# Minibinder design against a Maritimibacter BLUF domain-containing protein

The target is a BLUF domain-containing protein from an unclassified Maritimibacter.

Target sequence: MLKPGPGIRAICPRHISANGIVLDIQVVYISLALHPMGHPSDQEILQQSDARCRALGMTGFLFRTGRYFVQVLEGTARDVWTVMTAIRRDPRHDILREWPPVLAPQRTFDGWSMGYGPLDRDGVLFMLSKNCPFDTPRDALVDQLLRISASQN

Starting binder: NEEIARILQYLGDDSTGAMIFVQILEEAGALELVKRAAAGDEEAFERLMELARPYARDAGMSEEELRRRMRRWIEKIKRGAQ

The predicted pose of the binder on its target:
């Protein structure tokens, strides 16, 4: 069995059929965790998410804050679909808001990471509102998560 | 692609629909199928249905639900483009 070398993964040609392209996308969601922060399921969720996202070369940030999970996912449309389908079915949380994907030909996040800490309750309620014009709550949330990710790494 | 980004925008808050469409639009010629379906071409509509079925199955959508949702998605795209 051949193992890939350490460091740089082999660059494979995209699976370009005569008919297609590969699109990278970014998705953001906020969910309500089933259990309070600190419950053993938190470590299970974080470990499973970490292993899957790193194996797929996805970038983004998973944030545990109070009763919420907040996450940005970036990757190919196929990989994001697979991960988001599993996330939507996970009974350990209930998605409160999932923003539609945007094309992400340049990733916002340098890698994959996870963290925990405070997020203002009023900020969460604002981000759940659908009355804001354009994608203002989405952009603000992504920017905030990027700053938190940078500060914890 | 700017056209693909606009199509996703026209789908609005339907995240599942937008994710299905981004994957459909990875197929060459799929953008033309969308335009033809928006113009009322039923053959193009049925080909879009074929492309969407694997993703709809993953999402737990019945064939009837997918068809109803595809009609709504194409209508949103038609209206957004006008």
């Amino acid at each position: 069995m051949l193992k890939p070398g350490p460091g740089i993964r082999a660059i494979c040609p995209r699976h370009i059929s005569a008919n297609g392209i590969v699109l990278d996308i970014q998705v953001v969601y906020i969910s309500l965790a089933l259990h309070p922060m600190g419950h053993p399921s938190d470590q299970e969720i974080l470990q499973q998410s970490d292993a899957r996202c790193r194996a797929l070369g996805m970038t983004g940030f998973l944030f545990r804050t109070g009763r919420y999970f907040v996450q940005v996912l970036e990757g190919t449309a196929r990989d994001v679909w697979t991960v988001m389908t599993a996330i939507r079915r996970d009974p350990r949380h209930d998605i409160l808001r999932e923003w539609p994907p945007v094309l992400a030909p340049q990733r916002t996040f340098d890698g994959w990471s996870m963290g925990y800490g405070p997020l203002d309750r009023d900020g969460v309620l604002f981000m759940l509102s659908k009355n804001c014009p354009f994608d203002t709550p989405r952009d603000a949330l992504v920017d905030q998560l990027l700053r938190i990710s940078a500060s914890q790494n | 692609n700017e056209e693909i980004a606009r199509i996703l925008q026209y789908l609005g808050d339907d995240s599942t629909g937008a994710m299905i469409f981004v994957q459909i639009l990875e197929e060459a010629g799929a953008l033309e199928l969308v335009k033809r379906a928006a113009a009322g071409d039923e053959e193009a509509f049925e080909r879009l249905m074929e492309l969407a079925r694997p993703y709809a199955r993953d999402a737990g959508m019945s064939e009837e639900e997918l068809r109803r949702r595809m009609r709504r998605w194409i209508e949103k795209i038609k209206r957004g483009a006008q």

All structures and binding effects described here are computed predictions, not measurements.

1. V22->Q is expected to hurt badly compared with the starting binder, the first parent. V22, on binder helix 2, sits against the target's nonpolar L23, I25 and A77. With glutamine there, the binder cannot be placed reliably on the target. A longer, polar side chain probably fits this patch poorly and finds nothing to satisfy its amide.

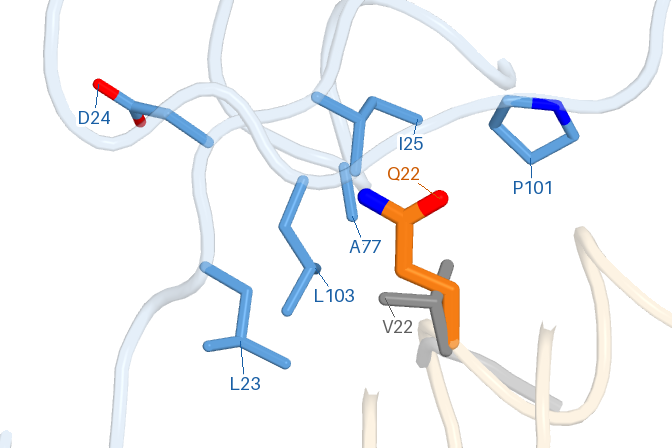
V22->Q overlaid on the parent's pose, with the old side chain gray, the new one orange and target residues, including L23, I25 and A77, blue. These views use one predicted model apiece and draw its polar contacts as dashes; some don't hold up in repeat predictions, and the text doesn't count them.

2. Q23->N is expected to help. The binder's glutamine, also on helix 2, lies against target A77 and W81. Asparagine, one methylene shorter, gives up W81 but keeps A77 and hydrogen bonds to the backbone of A77 and R78. The shorter reach seems to put the amide where it has partners. This variant becomes the parent.

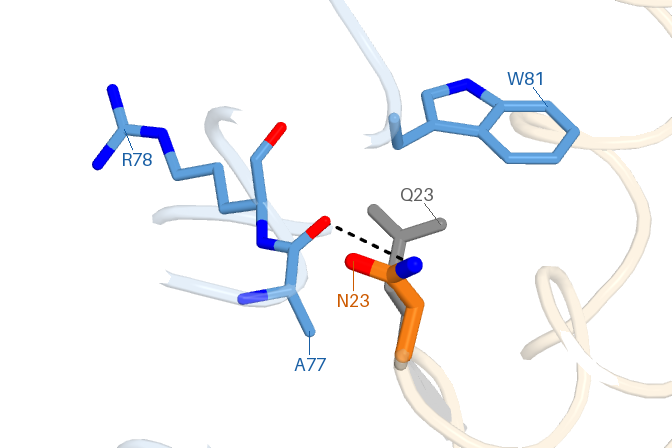
Q23->N beside target A77, R78 and W81.

3. Y55->D, on binder helix 4, is expected to hurt. Aspartate still meets target W81, as the tyrosine does, and adds a salt bridge to target R78. However, binder I4 loses target L103, and binder V22 loses target I25 and A77. The new charge pair apparently cannot repay the loss of an aromatic ring and the looser packing elsewhere, so Y55 stays.

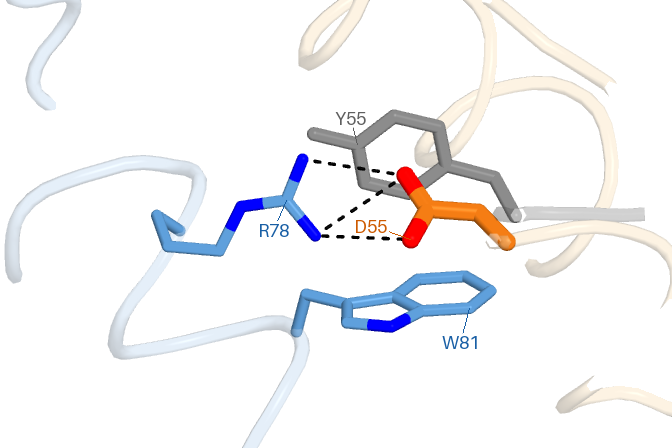
Y55->D with target R78 and W81, the parent overlaid on the variant's pose.

4. The substitution I4->F is expected to hurt. Isoleucine on binder helix 1 spans target L23 and L103, whereas phenylalanine reaches only L23. Binder E26 also loses its backbone hydrogen bond and packing with target I21, and binder A28 leaves target N19. The bulkier ring may push the binder away from this target loop.

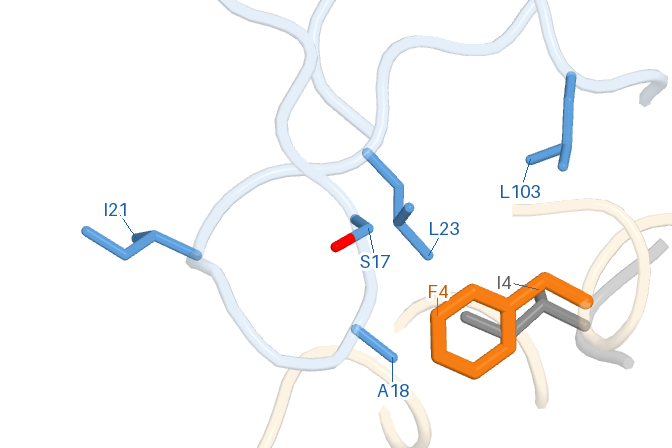
I4->F among target residues including I21, L23 and L103.

5. L8->F, further along helix 1, is expected to hurt. Leucine touches target L103, and phenylalanine extends that contact to L23 and I25. Meanwhile binder V22 parts from target A77, and binder D58 loses its hydrogen bond and packing with target W81. Extra local contact seems to come at the expense of the wider fit, and the parent keeps L8.

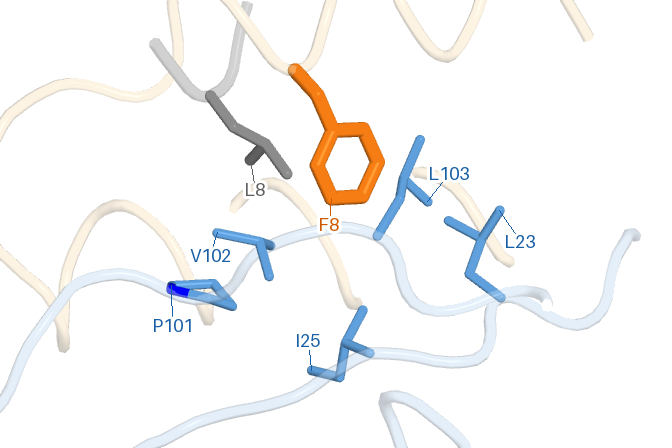
L8->F near target L23, I25 and L103.

6. Together, M19->D + E26->K are expected to hurt severely. In the parent, M19 lies in a hydrophobic patch formed by target I25, V27, V80, W81, M84 and P101. Binder E26 runs along target I21, V22 and L23, hydrogen bonding to that loop's backbone. The variant has no dependable bound model. Burying a charge at position 19 is a likely cause, but its effect cannot be separated from the charge reversal at 26.

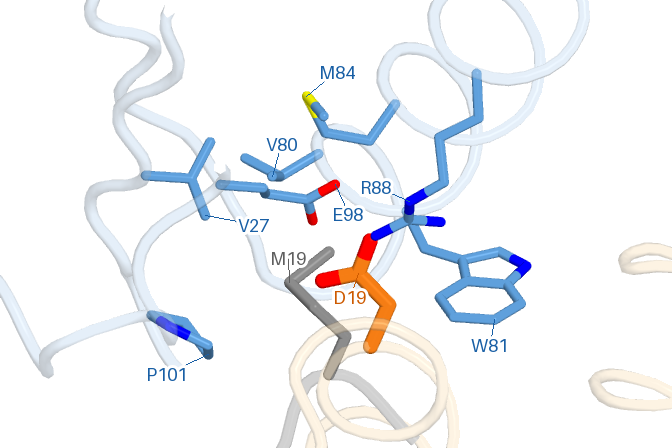
M19->D overlaid on the parent's pose, near target V27, V80, W81, M84 and P101.

7. D14->I + M19->W is expected to hurt a great deal. Binder D14, in a loop, only grazes target P100, while binder M19 is surrounded by nonpolar side chains. No convincing complex emerges for the variant. Tryptophan may be too large and rigid for a space that flexible methionine fills, although the loop substitution could contribute.

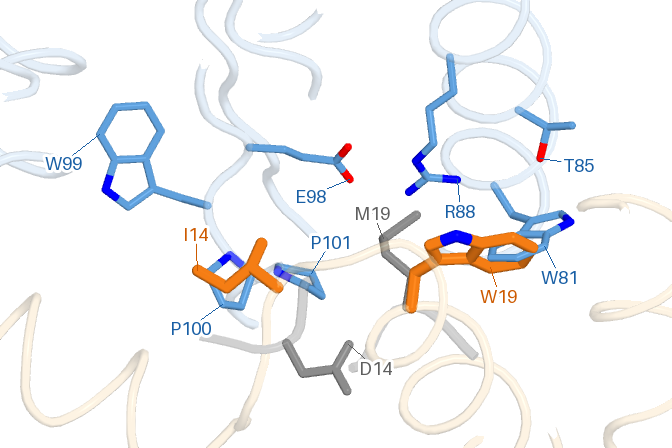
D14->I + M19->W overlaid on the parent's pose, near target W81, E98, P100 and P101.

8. The pair L8->M + M19->A is expected to hurt. Methionine at binder position 8 loses target L103 and only brushes P101. Alanine at 19 keeps target W81 and P101 but cannot reach I25, V27, V80 or M84. An underfilled hydrophobic patch is a reasonable explanation, though both substitutions remove packing and neither is tested alone.

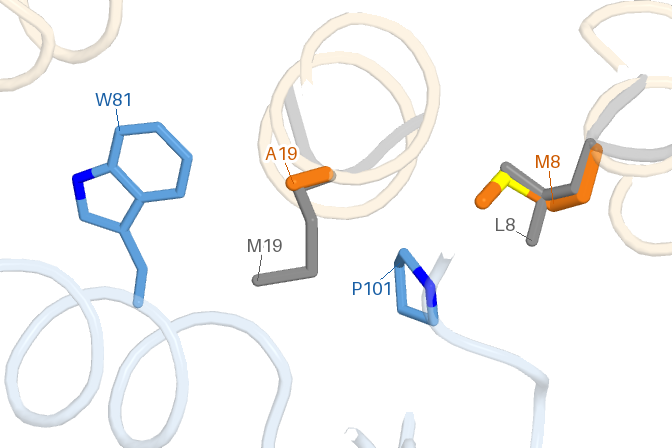
L8->M + M19->A with target W81 and P101, the parent overlaid on the variant's pose.

9. N23->D + E26->D is expected to hurt greatly. Both parent residues hydrogen bond to the target backbone, N23 at A77 and R78, and E26 at I21 and L23. The variant's placement is too uncertain to assign contacts. Aspartate lacks asparagine's side-chain hydrogen bond donor and glutamate's reach, and either shortfall could matter.

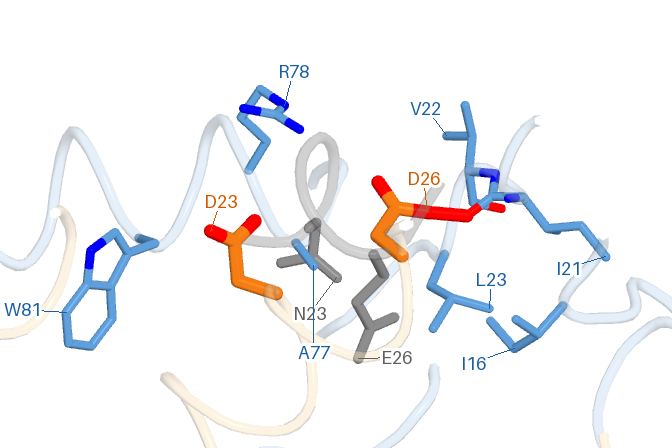
N23->D + E26->D near target I21, L23, A77 and R78.

10. D14->E is expected to make little difference. The binder's aspartate has only a glancing contact with target P100, and glutamate finds no lasting partner. Next door, binder S15 exchanges its hydrogen bonds to target E98 and W99 for bonding to the E98 backbone. Position 14 appears peripheral enough to accept either acid, and the parent is retained.

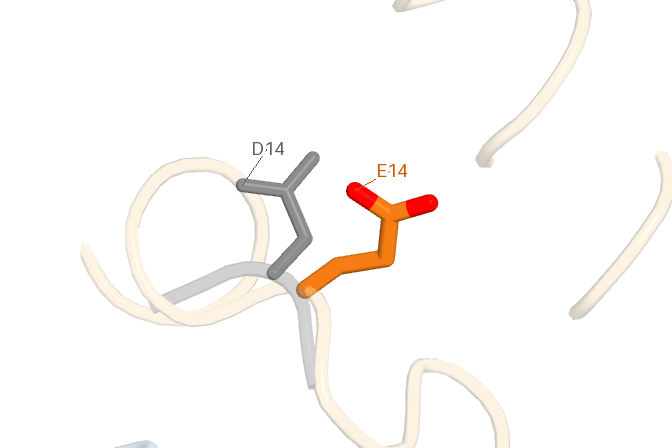
D14->E, with no target residue close enough to be drawn.

11. In combination, S15->E + V22->T are expected to hurt badly. Binder S15 hydrogen bonds to target E98 and the backbone of W99, while binder V22 rests on target L23, I25 and A77. The variant settles into no reliable binding position. Glutamate may be repelled by E98, and threonine, though shaped like valine, brings a hydroxyl to a nonpolar patch.

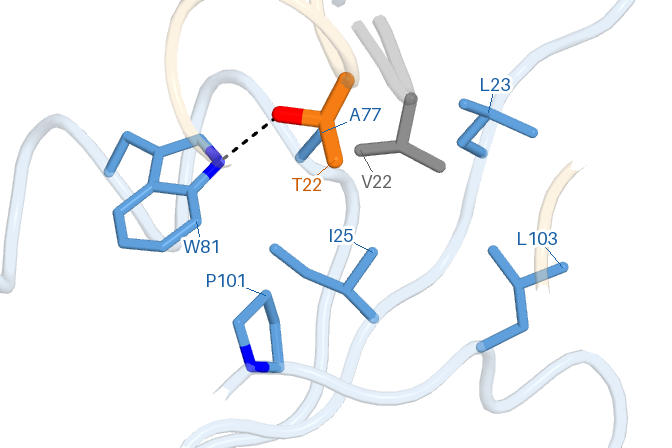
V22->T near target L23, I25 and A77.

12. I4->M + V22->W is expected to hurt severely. The tryptophan keeps target I25 and A77 and trades L23 for L103, while the methionine holds none of isoleucine's contacts. Binder L8 also loses target L103, and binder E26 separates from target I21. The large ring plausibly crowds out its neighbours, but the change at position 4 may share the blame.

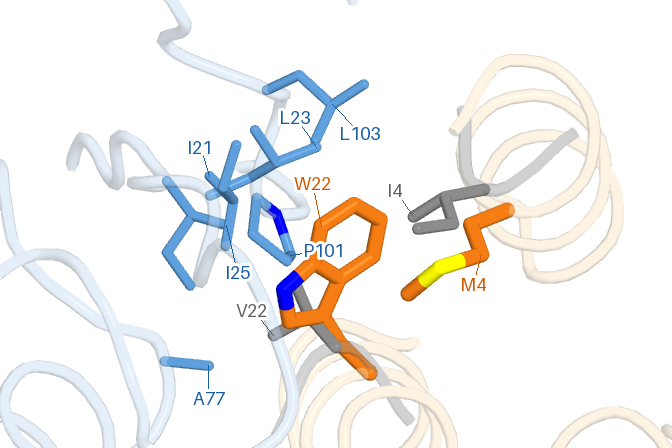
I4->M + V22->W near target I21, L23, I25, A77 and L103.

13. On its own, N23->F is expected to hurt a great deal. Phenylalanine lies against target A77, R78 and W81 but cannot make asparagine's hydrogen bonds to the target backbone. One helical turn away, binder M19 loses target V27 and M84. This suggests that a ring at 23 keeps helix 2 from seating as it does in the parent.

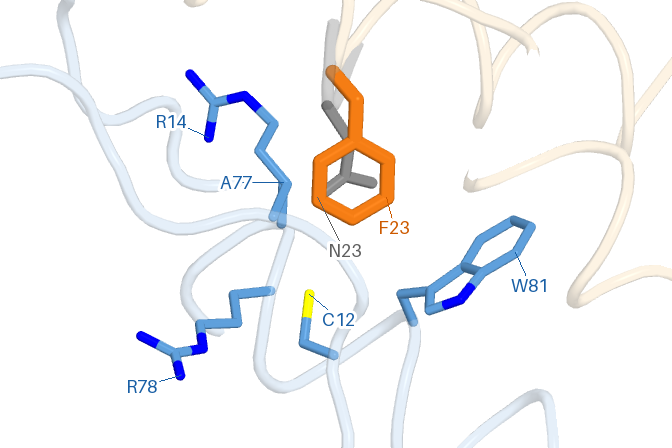
N23->F near target R14, A77, R78 and W81.

14. N23->W + Y55->W is expected to hurt greatly. Binder W23 leaves target A77 and the backbone hydrogen bonds behind, leaning on target R14 and R78. Binder W55 keeps target W81 and adds I11. Binder M19 loses target V27 and M84, as in trial 13, which is consistent with too much bulk at 23. The effect of W55 itself remains unknown.

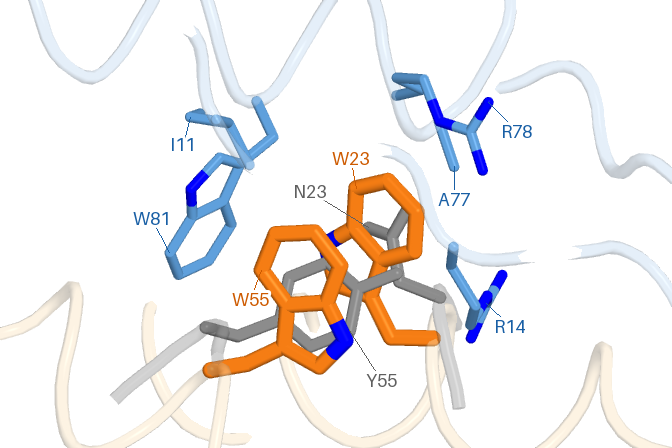
N23->W + Y55->W with target I11, R14, A77, R78 and W81.

15. D13->E is expected to neither help nor hurt appreciably. The aspartate in this binder loop only skims target P100, whereas the longer glutamate forms a salt bridge with target R97. A charge pair at the rim may gain little because water competes for both partners. The substitution is not carried forward.

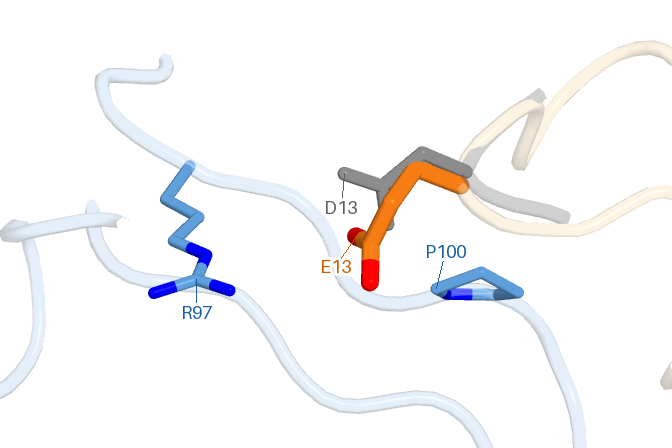
D13->E with target R97 and P100.

16. The substitutions N1->R + E26->R are expected to hurt. Binder position 1 is marginal to the interface with either residue. Arginine at 26 preserves the backbone pairing with target I21 and still touches I21 and L23, but loses target V22 and the hydrogen bond to the L23 backbone. Losing glutamate's hydrogen bond acceptor is a plausible cause, although the trial does not isolate it.

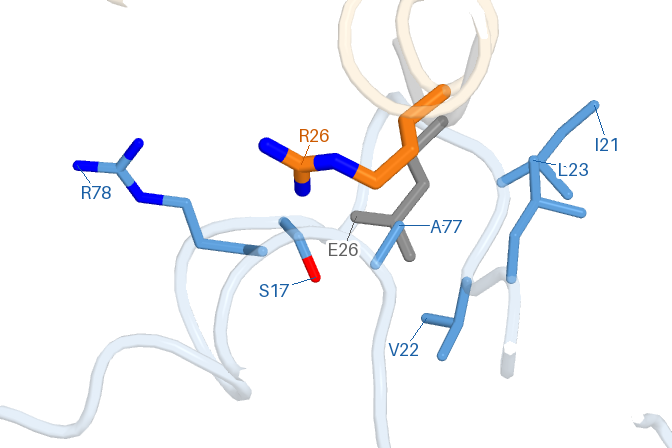
E26->R near target I21, V22, L23 and R78.

17. N23->V + A59->L is expected to help. Valine gives up asparagine's hydrogen bonds and nestles against target A77 and W81. On binder helix 4, leucine keeps alanine's contact with target W81 and extends to R88. Binder E26 gains target A77, and binder S15 shifts to the target's E98 backbone and P100. Better nonpolar coverage around W81 may explain the gain, but neither substitution can be credited alone. Both enter the new parent.

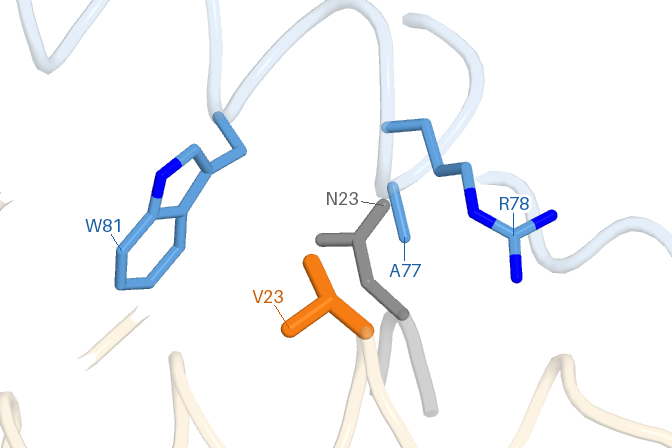
N23->V beside target A77, R78 and W81.

18. M19->Y is expected to hurt badly. In this parent, methionine touches target I25, W81 and P101. Tyrosine keeps W81 and P101, trades I25 for V27, and meets target E98 with a hydrogen bond. These contacts do not explain so large a setback, though a rigid ring with a polar tip may suit the site less well than a flexible chain.

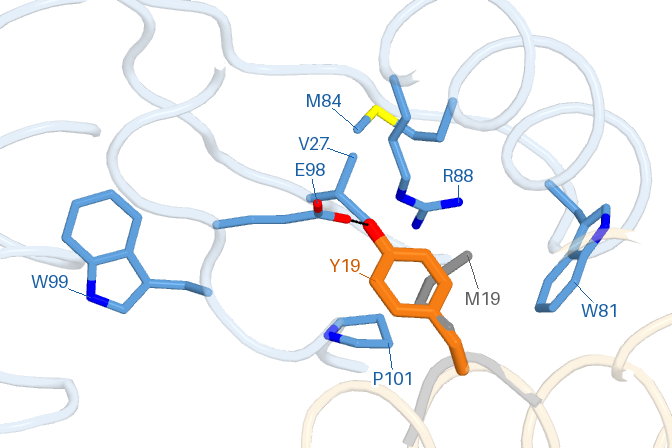
M19->Y near target V27, W81, E98 and P101.

The best design overall comes from trial 17. It differs from the starting binder by Q23->V + A59->L and is predicted to be far better, with a confidently modelled interface.

Final binder: NEEIARILQYLGDDSTGAMIFVVILEEAGALELVKRAAAGDEEAFERLMELARPYARDLGMSEEELRRRMRRWIEKIKRGAQ

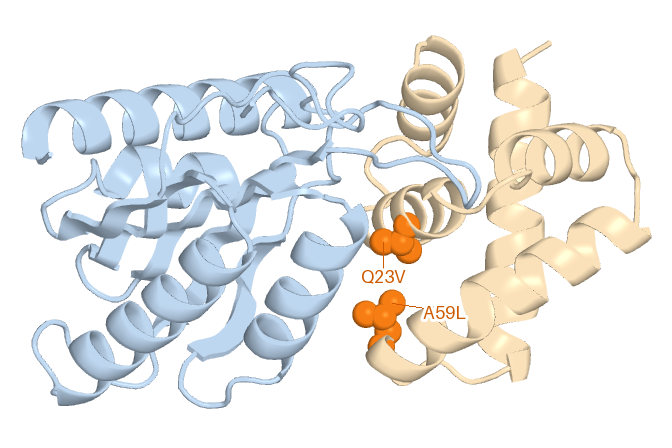
The final complex, with the target pale blue, the binder pale orange and the side chains changed by Q23->V + A59->L as orange spheres.

The predictions favor a binder that lays modestly sized nonpolar side chains from helix 2 across target L23, I25, A77, W81 and P101. Methionine is preferred at binder position 19 and valine at 22, since every variant that replaces either fares worse, although most carry a second substitution. Position 23 favors a compact, uncharged residue, either asparagine for hydrogen bonds to the target backbone or valine, tested only alongside L59, for packing. Binder I20, Y55, D58 and L59 complete the surroundings of target W81, with tyrosine preferred to aspartate at 55.

Around this core, the predictions favor keeping the binder's aliphatic I4 and L8 against target L103, and its small, polar S15 beside target E98. They also favor glutamate at binder position 26, which hydrogen bonds to the target backbone at I21 and L23 and, in the final model, joins binder E27 in salt bridges to target R78. They argue against aromatic rings at binder positions 4, 8, 19 and 23, and probably 22, and against polar or charged groups in the hydrophobic patch. Lengthening the acids at binder positions 13 and 14 brings no predicted gain, and a new contact is a poor bargain when it loosens the packing of helix 2.